Researcher: The target is YALI0D11125p from Yarrowia: MSFPTTPRINSGLLGDFYGKTVRIIGKVESQDGEIVNLDANGPVKVKSDGSDYVVGHFYEVVGKVEGSDQIVGLTATDFGENINPEQVKKLVGYCQKFPSVFGEA

The starting design is a 71-residue minibinder: DERALERFLRRNPGAVRELYARAVERRPDIFGEISFELFAPFAISELKQRLARSGDPFEAFNELAEELESA

The predicted pose of the binder on its target:
Amino acid sequence: MSFPTTPRINSGLLGDFYGKTVRIIGKVESQDGEIVNLDANGPVKVKSDGSDYVVGHFYEVVGKVEGSDQIVGLTATDFGENINPEQVKKLVGYCQKFPSVFGEA
Amino acid sequence: DERALERFLRRNPGAVRELYARAVERRPDIFGEISFELFAPFAISELKQRLARSGDPFEAFNELAEELESA
């Protein structure tokens, strides 16, 4: 079975991916219980499994799109605080231009 | 699982930095603008997803390395 493509997107594309699994890199602005407010070139709400996210850290969240501004978080990688958001935008753009990074569609 | 990846990376402490150096060499137009501070967790996130498929962190690492070279 081939490796499934899990696209990297930002907030503005969530509506195009309803019901699909995506990867989002963003900065945690706040967490209110299970809801994590992420800034990924726009707002994204992540429903977590109760895991704590560190406010001010960047994360890559793999999640299923459940609405135009919400995903259900499946897993996340803590990228830390020392992340340039301009570089994140460039990286996501490259991944979208060359899907499956760094592999062919 | 993540413990297997963590053990692999501890046993191979230069692996991610070497991967970055190769990526920058092959695609400076992409990775020349990306710091190691971003590349490292990005690569770890890629490895976690590939590990979930293969179950073998060495295989996941080699797969990512090959994809970075062939893009």

Where do they meet?

Modeller: Binder helix 4 lies across a hydrophobic patch that includes target F79, I83, V88, L91 and F102, and reaches the target's charged R8, R23 and E60. Binder helices 3 and 5 flank it, near target Y94 and F102 respectively. All structures and effects here are computed predictions, and none is confirmed by experiment.

Researcher: What does D29W+E46I do to the binder?

Modeller: Predicted binding is about the same, so the parent sequence, the best design so far, stays. W29 adds a backbone hydrogen bond to target Y94, while I46 trades salt bridges with target R8 and R23 for packing on F102. Gains and losses may cancel.

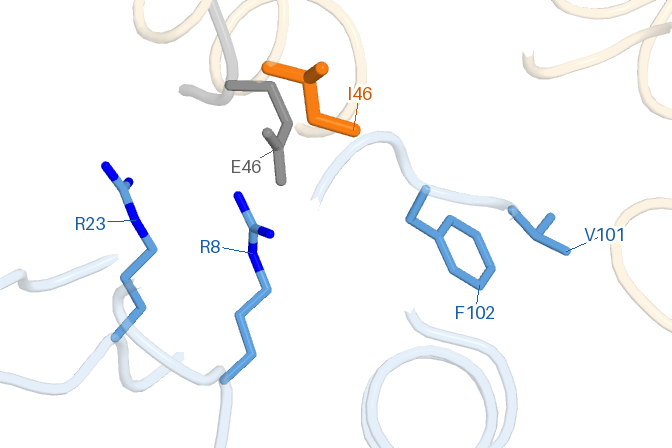
E46I near target R8, R23 and F102, with the old side chain gray, the new one orange and target residues blue. Only one of the repeated predictions is pictured each time, with dashes for its possible hydrogen bonds; the description keeps to bonds found in a majority of the models.

Researcher: And E33N, in helix 3?

Modeller: It is predicted to bind worse and is dropped. E33 forms a salt bridge with target K90, which a shorter, neutral asparagine cannot do. That may be the cause, though the variant has no reliable pose to inspect.

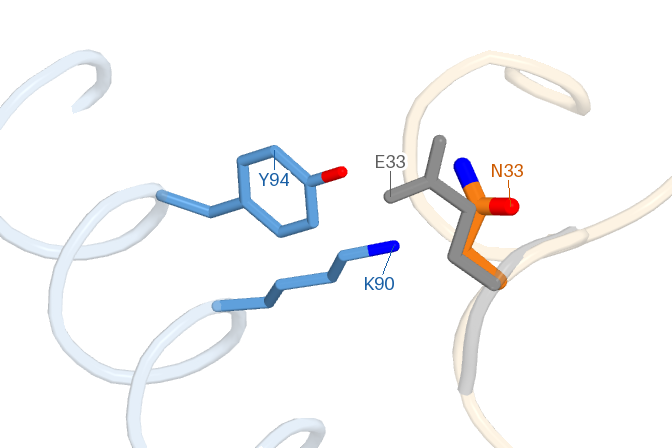
E33N beside target K90 and Y94.

Researcher: What about P41F+E67T?

Modeller: Predicted binding is far worse. In the parent sequence, P41 rests on target F79 and E67 on target F102. The variant cannot be placed with confidence, and neither mutation can be blamed alone.

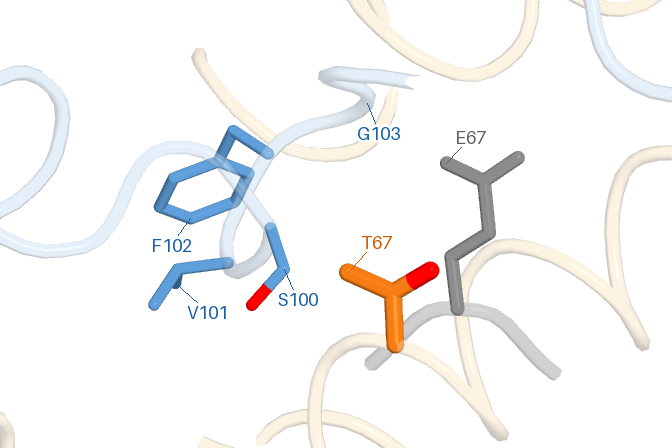
E67T near target S100, V101 and F102.

Researcher: How does F31M+E37Q fare?

Modeller: It is expected to bind much worse, with no dependable pose. Binder F31 has no consistent target contact and E37 only grazes target N82 and I83, so the contacts leave this unexplained.

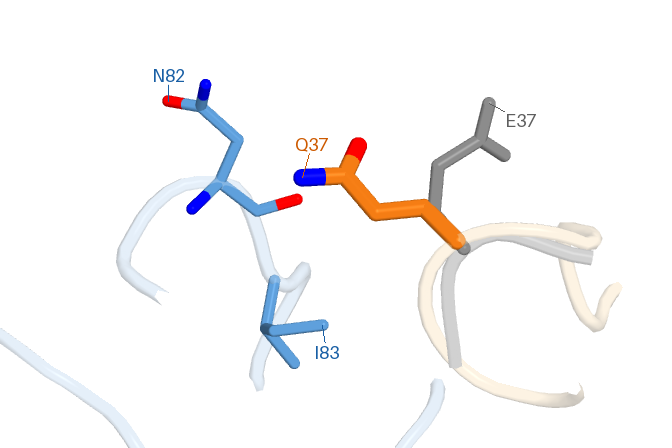
E37Q beside target N82 and I83.

Researcher: What does R53Y do in helix 4?

Modeller: It is predicted to bind better and becomes the parent sequence. Arginine lies against target F3, whereas tyrosine covers P4 as well. Its flat ring probably suits these aromatic and proline surfaces.

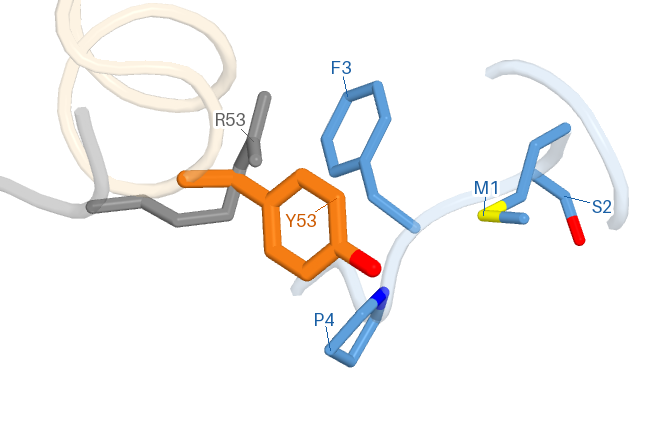
R53Y near target S2, F3 and P4.

Researcher: And E33N+R50L on that background?

Modeller: The prediction is far worse binding, so both are discarded. N33 gives up the salt bridge to target K90 for a backbone hydrogen bond to Q87. L50 loses the arginine's packing on target F3 and its hydrogen bond to the V101 backbone. Both mutations may contribute.

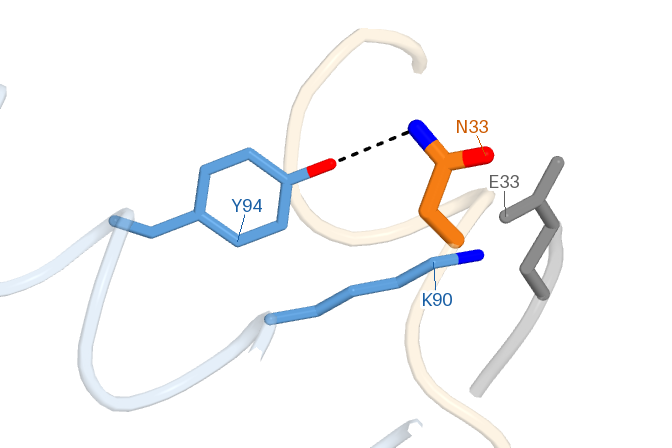
E33N with target K90 and Y94.

Researcher: What happens with F42H, in helix 4?

Modeller: This variant is predicted to bind much worse. F42 nestles against target R8, L91 and F102, and the smaller, more polar histidine probably fits that largely hydrophobic spot poorly. Its own placement is too uncertain to describe.

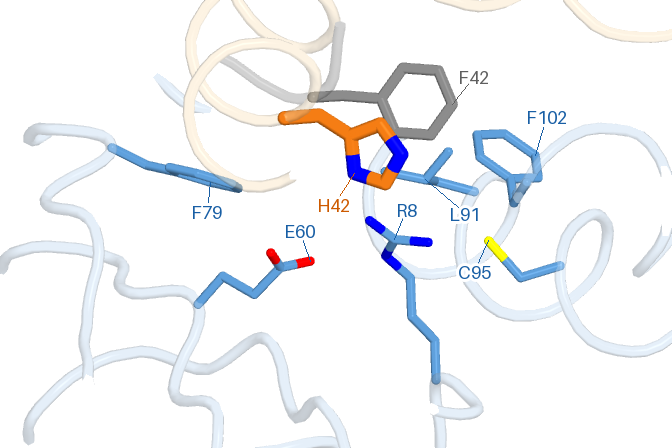
F42H among target R8, L91, C95 and F102.

Researcher: What about E67N+A71L, near the binder's C-terminus?

Modeller: Predicted binding is better, and both join the parent sequence. Position 67 still touches target V101, while L71 extends alanine's contact with target F98 to V101 and F102, although binder L68 leaves F102. The larger hydrophobic side chain plausibly helps, but its effect is not isolated.

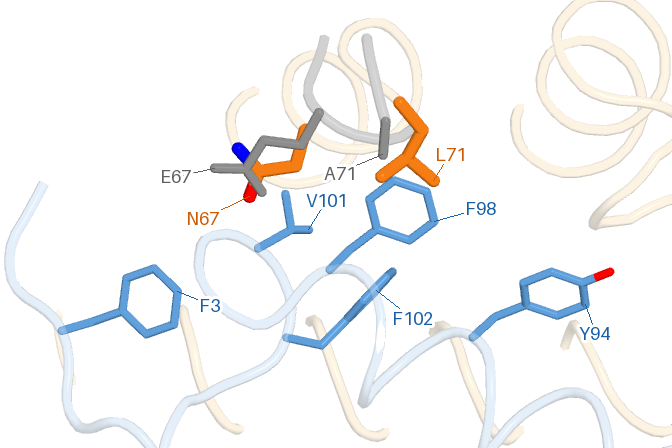
E67N+A71L near target F98, V101 and F102.

Researcher: And K48R+Y53R?

Modeller: Predicted binding hardly changes, so the parent sequence keeps K48 and Y53. R48 turns a glancing contact with target T77 into a hydrogen bond. R53 keeps target F3, loses P4 and hydrogen-bonds to the S2 backbone. The new bonds may compensate for the lost ring.

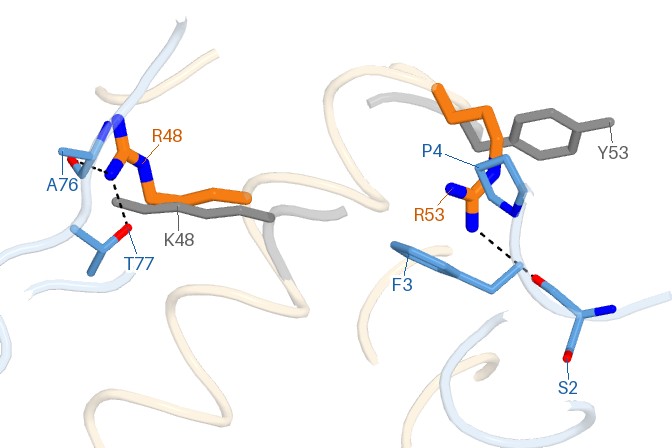
K48R+Y53R near target S2, F3, P4 and T77.

Researcher: How does I34L+E46Q compare?

Modeller: It is predicted to bind better and is carried forward. In a binder loop, L34 keeps target Q87 and also reaches L91. Q46 stays against target F102 and hydrogen-bonds to its backbone, giving up the salt bridges to R8 and R23. Leucine's shape, glutamine's ability to donate a hydrogen bond, or both could be responsible.

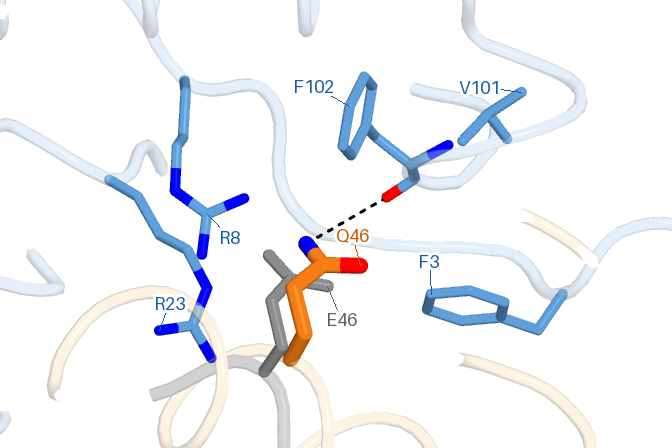
E46Q near target R8, R23 and F102.

Researcher: What does V16I do in helix 2?

Modeller: Expected binding is essentially unchanged, and V16 stays. Neither side chain makes a lasting contact with the target.

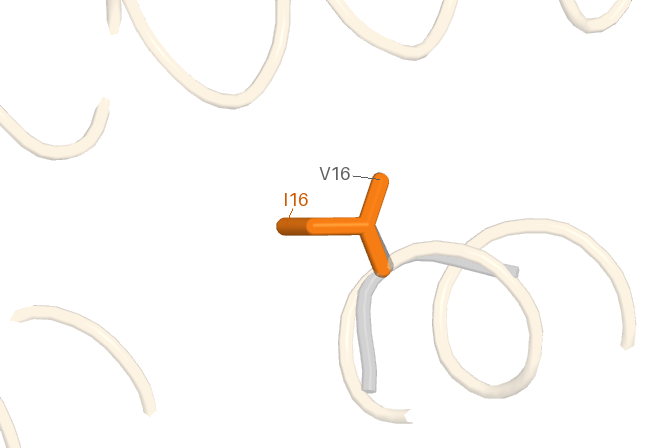
V16I, with no target residue close enough to draw.

Researcher: And P41G, in helix 4?

Modeller: It is predicted to bind far worse. The proline ring sits on target F79, whereas glycine only brushes T77 and F79, and binder S35 loses a hydrogen bond to target Q87. Glycine removes packing surface and may also loosen the helix.

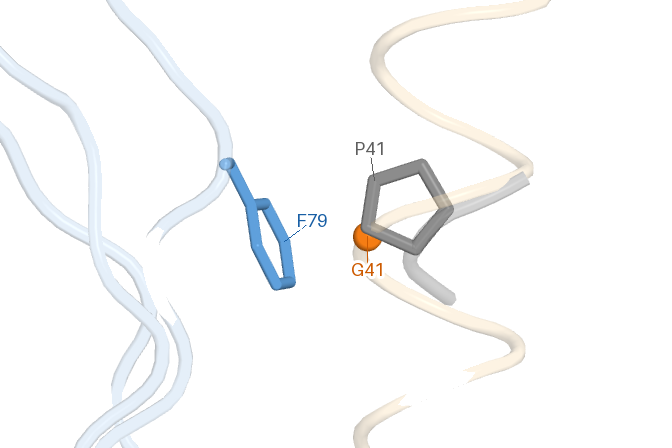
P41G beside target F79.

Researcher: What about E37N+P41G?

Modeller: Much worse binding is predicted. N37 only skims target N82, where glutamate packs, and G41 has little hold on target F79. Binder L34 also loses target L91. Since P41G alone is so costly, the share of E37N is unclear.

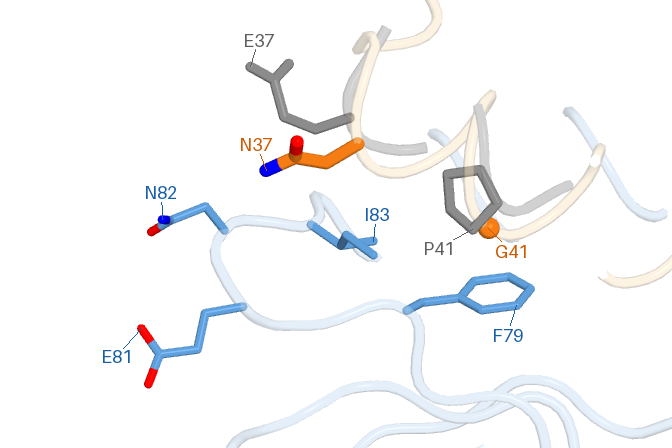
E37N+P41G near target F79, E81, N82 and I83.

Researcher: And P41G+Q49E?

Modeller: This pair is also modelled to bind far worse. E49 replaces hydrogen bonds to target T5 and R23 with a salt bridge to R23 and packing on F3. The charge pairing apparently cannot make up for glycine's weak contact with target F79.

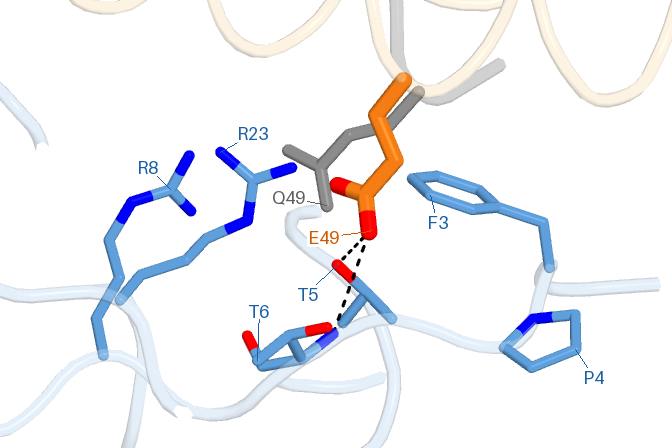
Q49E near target F3, T5 and R23.

Researcher: How does P41G+K48R do?

Modeller: Predicted binding is again much worse. Unlike K48, R48 hydrogen-bonds to target T77 and the A76 backbone. However, position 41 loses its packing on target F79, and binder S35 and S45 lose hydrogen bonds to target Q87 and R8 respectively.

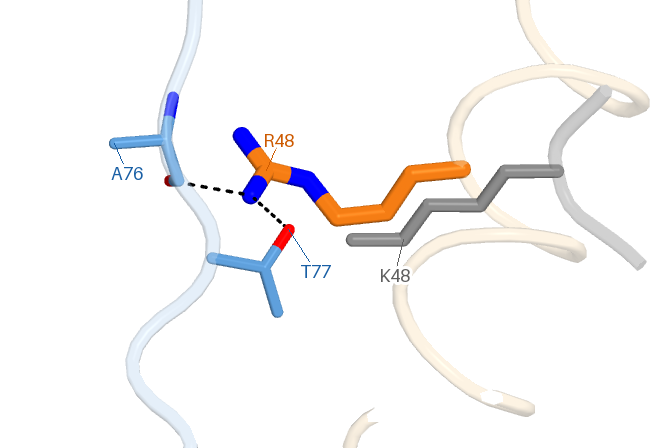
K48R beside target A76 and T77.

Researcher: What about L38M, in helix 4?

Modeller: It is expected to bind far worse. L38 fits among target F79, I83, Q87, V88 and L91. Methionine misses Q87 and L91, and binder L34 loses L91 too. Both side chains are hydrophobic, so leucine's branched shape seems to matter.

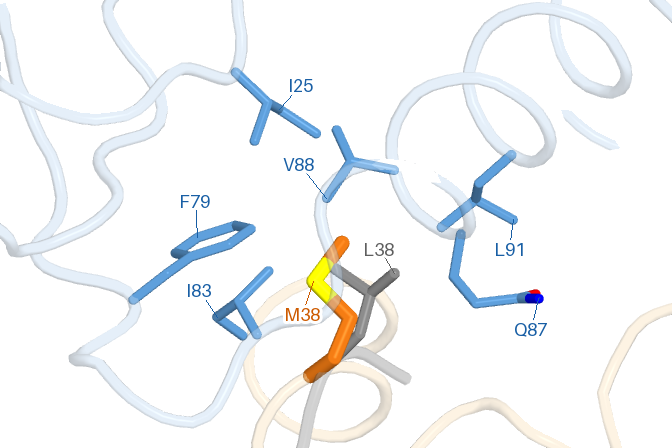
L38M among target F79, I83, Q87, V88 and L91.

Researcher: And P41G+E63R?

Modeller: The variant is predicted to bind much worse. Position 63, in helix 5, has no regular target contact with either charge, so the loss of proline's packing on target F79 is the likelier cause.

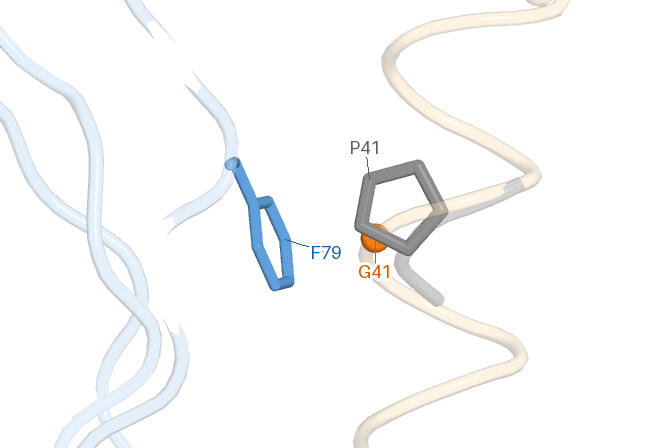
P41G next to target F79.

Researcher: What does A40W+P41G give?

Modeller: Far worse predicted binding, so the parent sequence stands. Like alanine, W40 finds no stable partner on the target, and G41 scarcely meets target F79. A large neighbour does not appear to substitute for the proline.

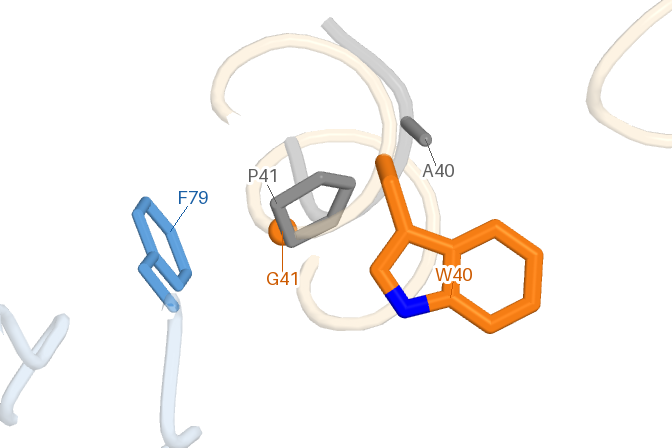
A40W+P41G with target F79.

Researcher: Which design is best overall?

Modeller: The one carrying I34L+E46Q+R53Y+E67N+A71L, which is predicted to bind far better than the start.

Its sequence is: DERALERFLRRNPGAVRELYARAVERRPDIFGELSFELFAPFAISQLKQRLAYSGDPFEAFNELAENLESL

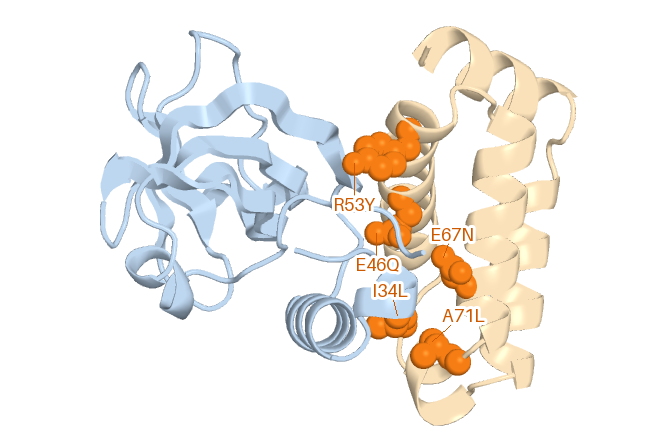
The whole final complex, with the target pale blue, the binder pale orange and side chains that differ from the start as orange spheres.

Researcher: So what does this target want from a binder?

Modeller: The predictions favor a closely fitted hydrophobic core on binder helix 4: a branched leucine at 38 between target F79 and L91, proline at 41 on F79, and phenylalanine at 42 against L91 and F102. Around it, they favor glutamate at 33 opposite target K90 and tyrosine at 53 over target F3 and P4. Binder S35, S45, Q49 and R50 supply hydrogen bonds, though none is varied alone. L34 with Q46, and N67 with L71, are favored as pairs, reaching target L91 and the F98 to F102 stretch.

They argue against glycine at 41, methionine at 38, histidine at 42 and asparagine at 33. Salt bridges at 46 appear dispensable, and added polar contacts at 48 or 49 do not restore predicted binding once the proline at 41 is gone.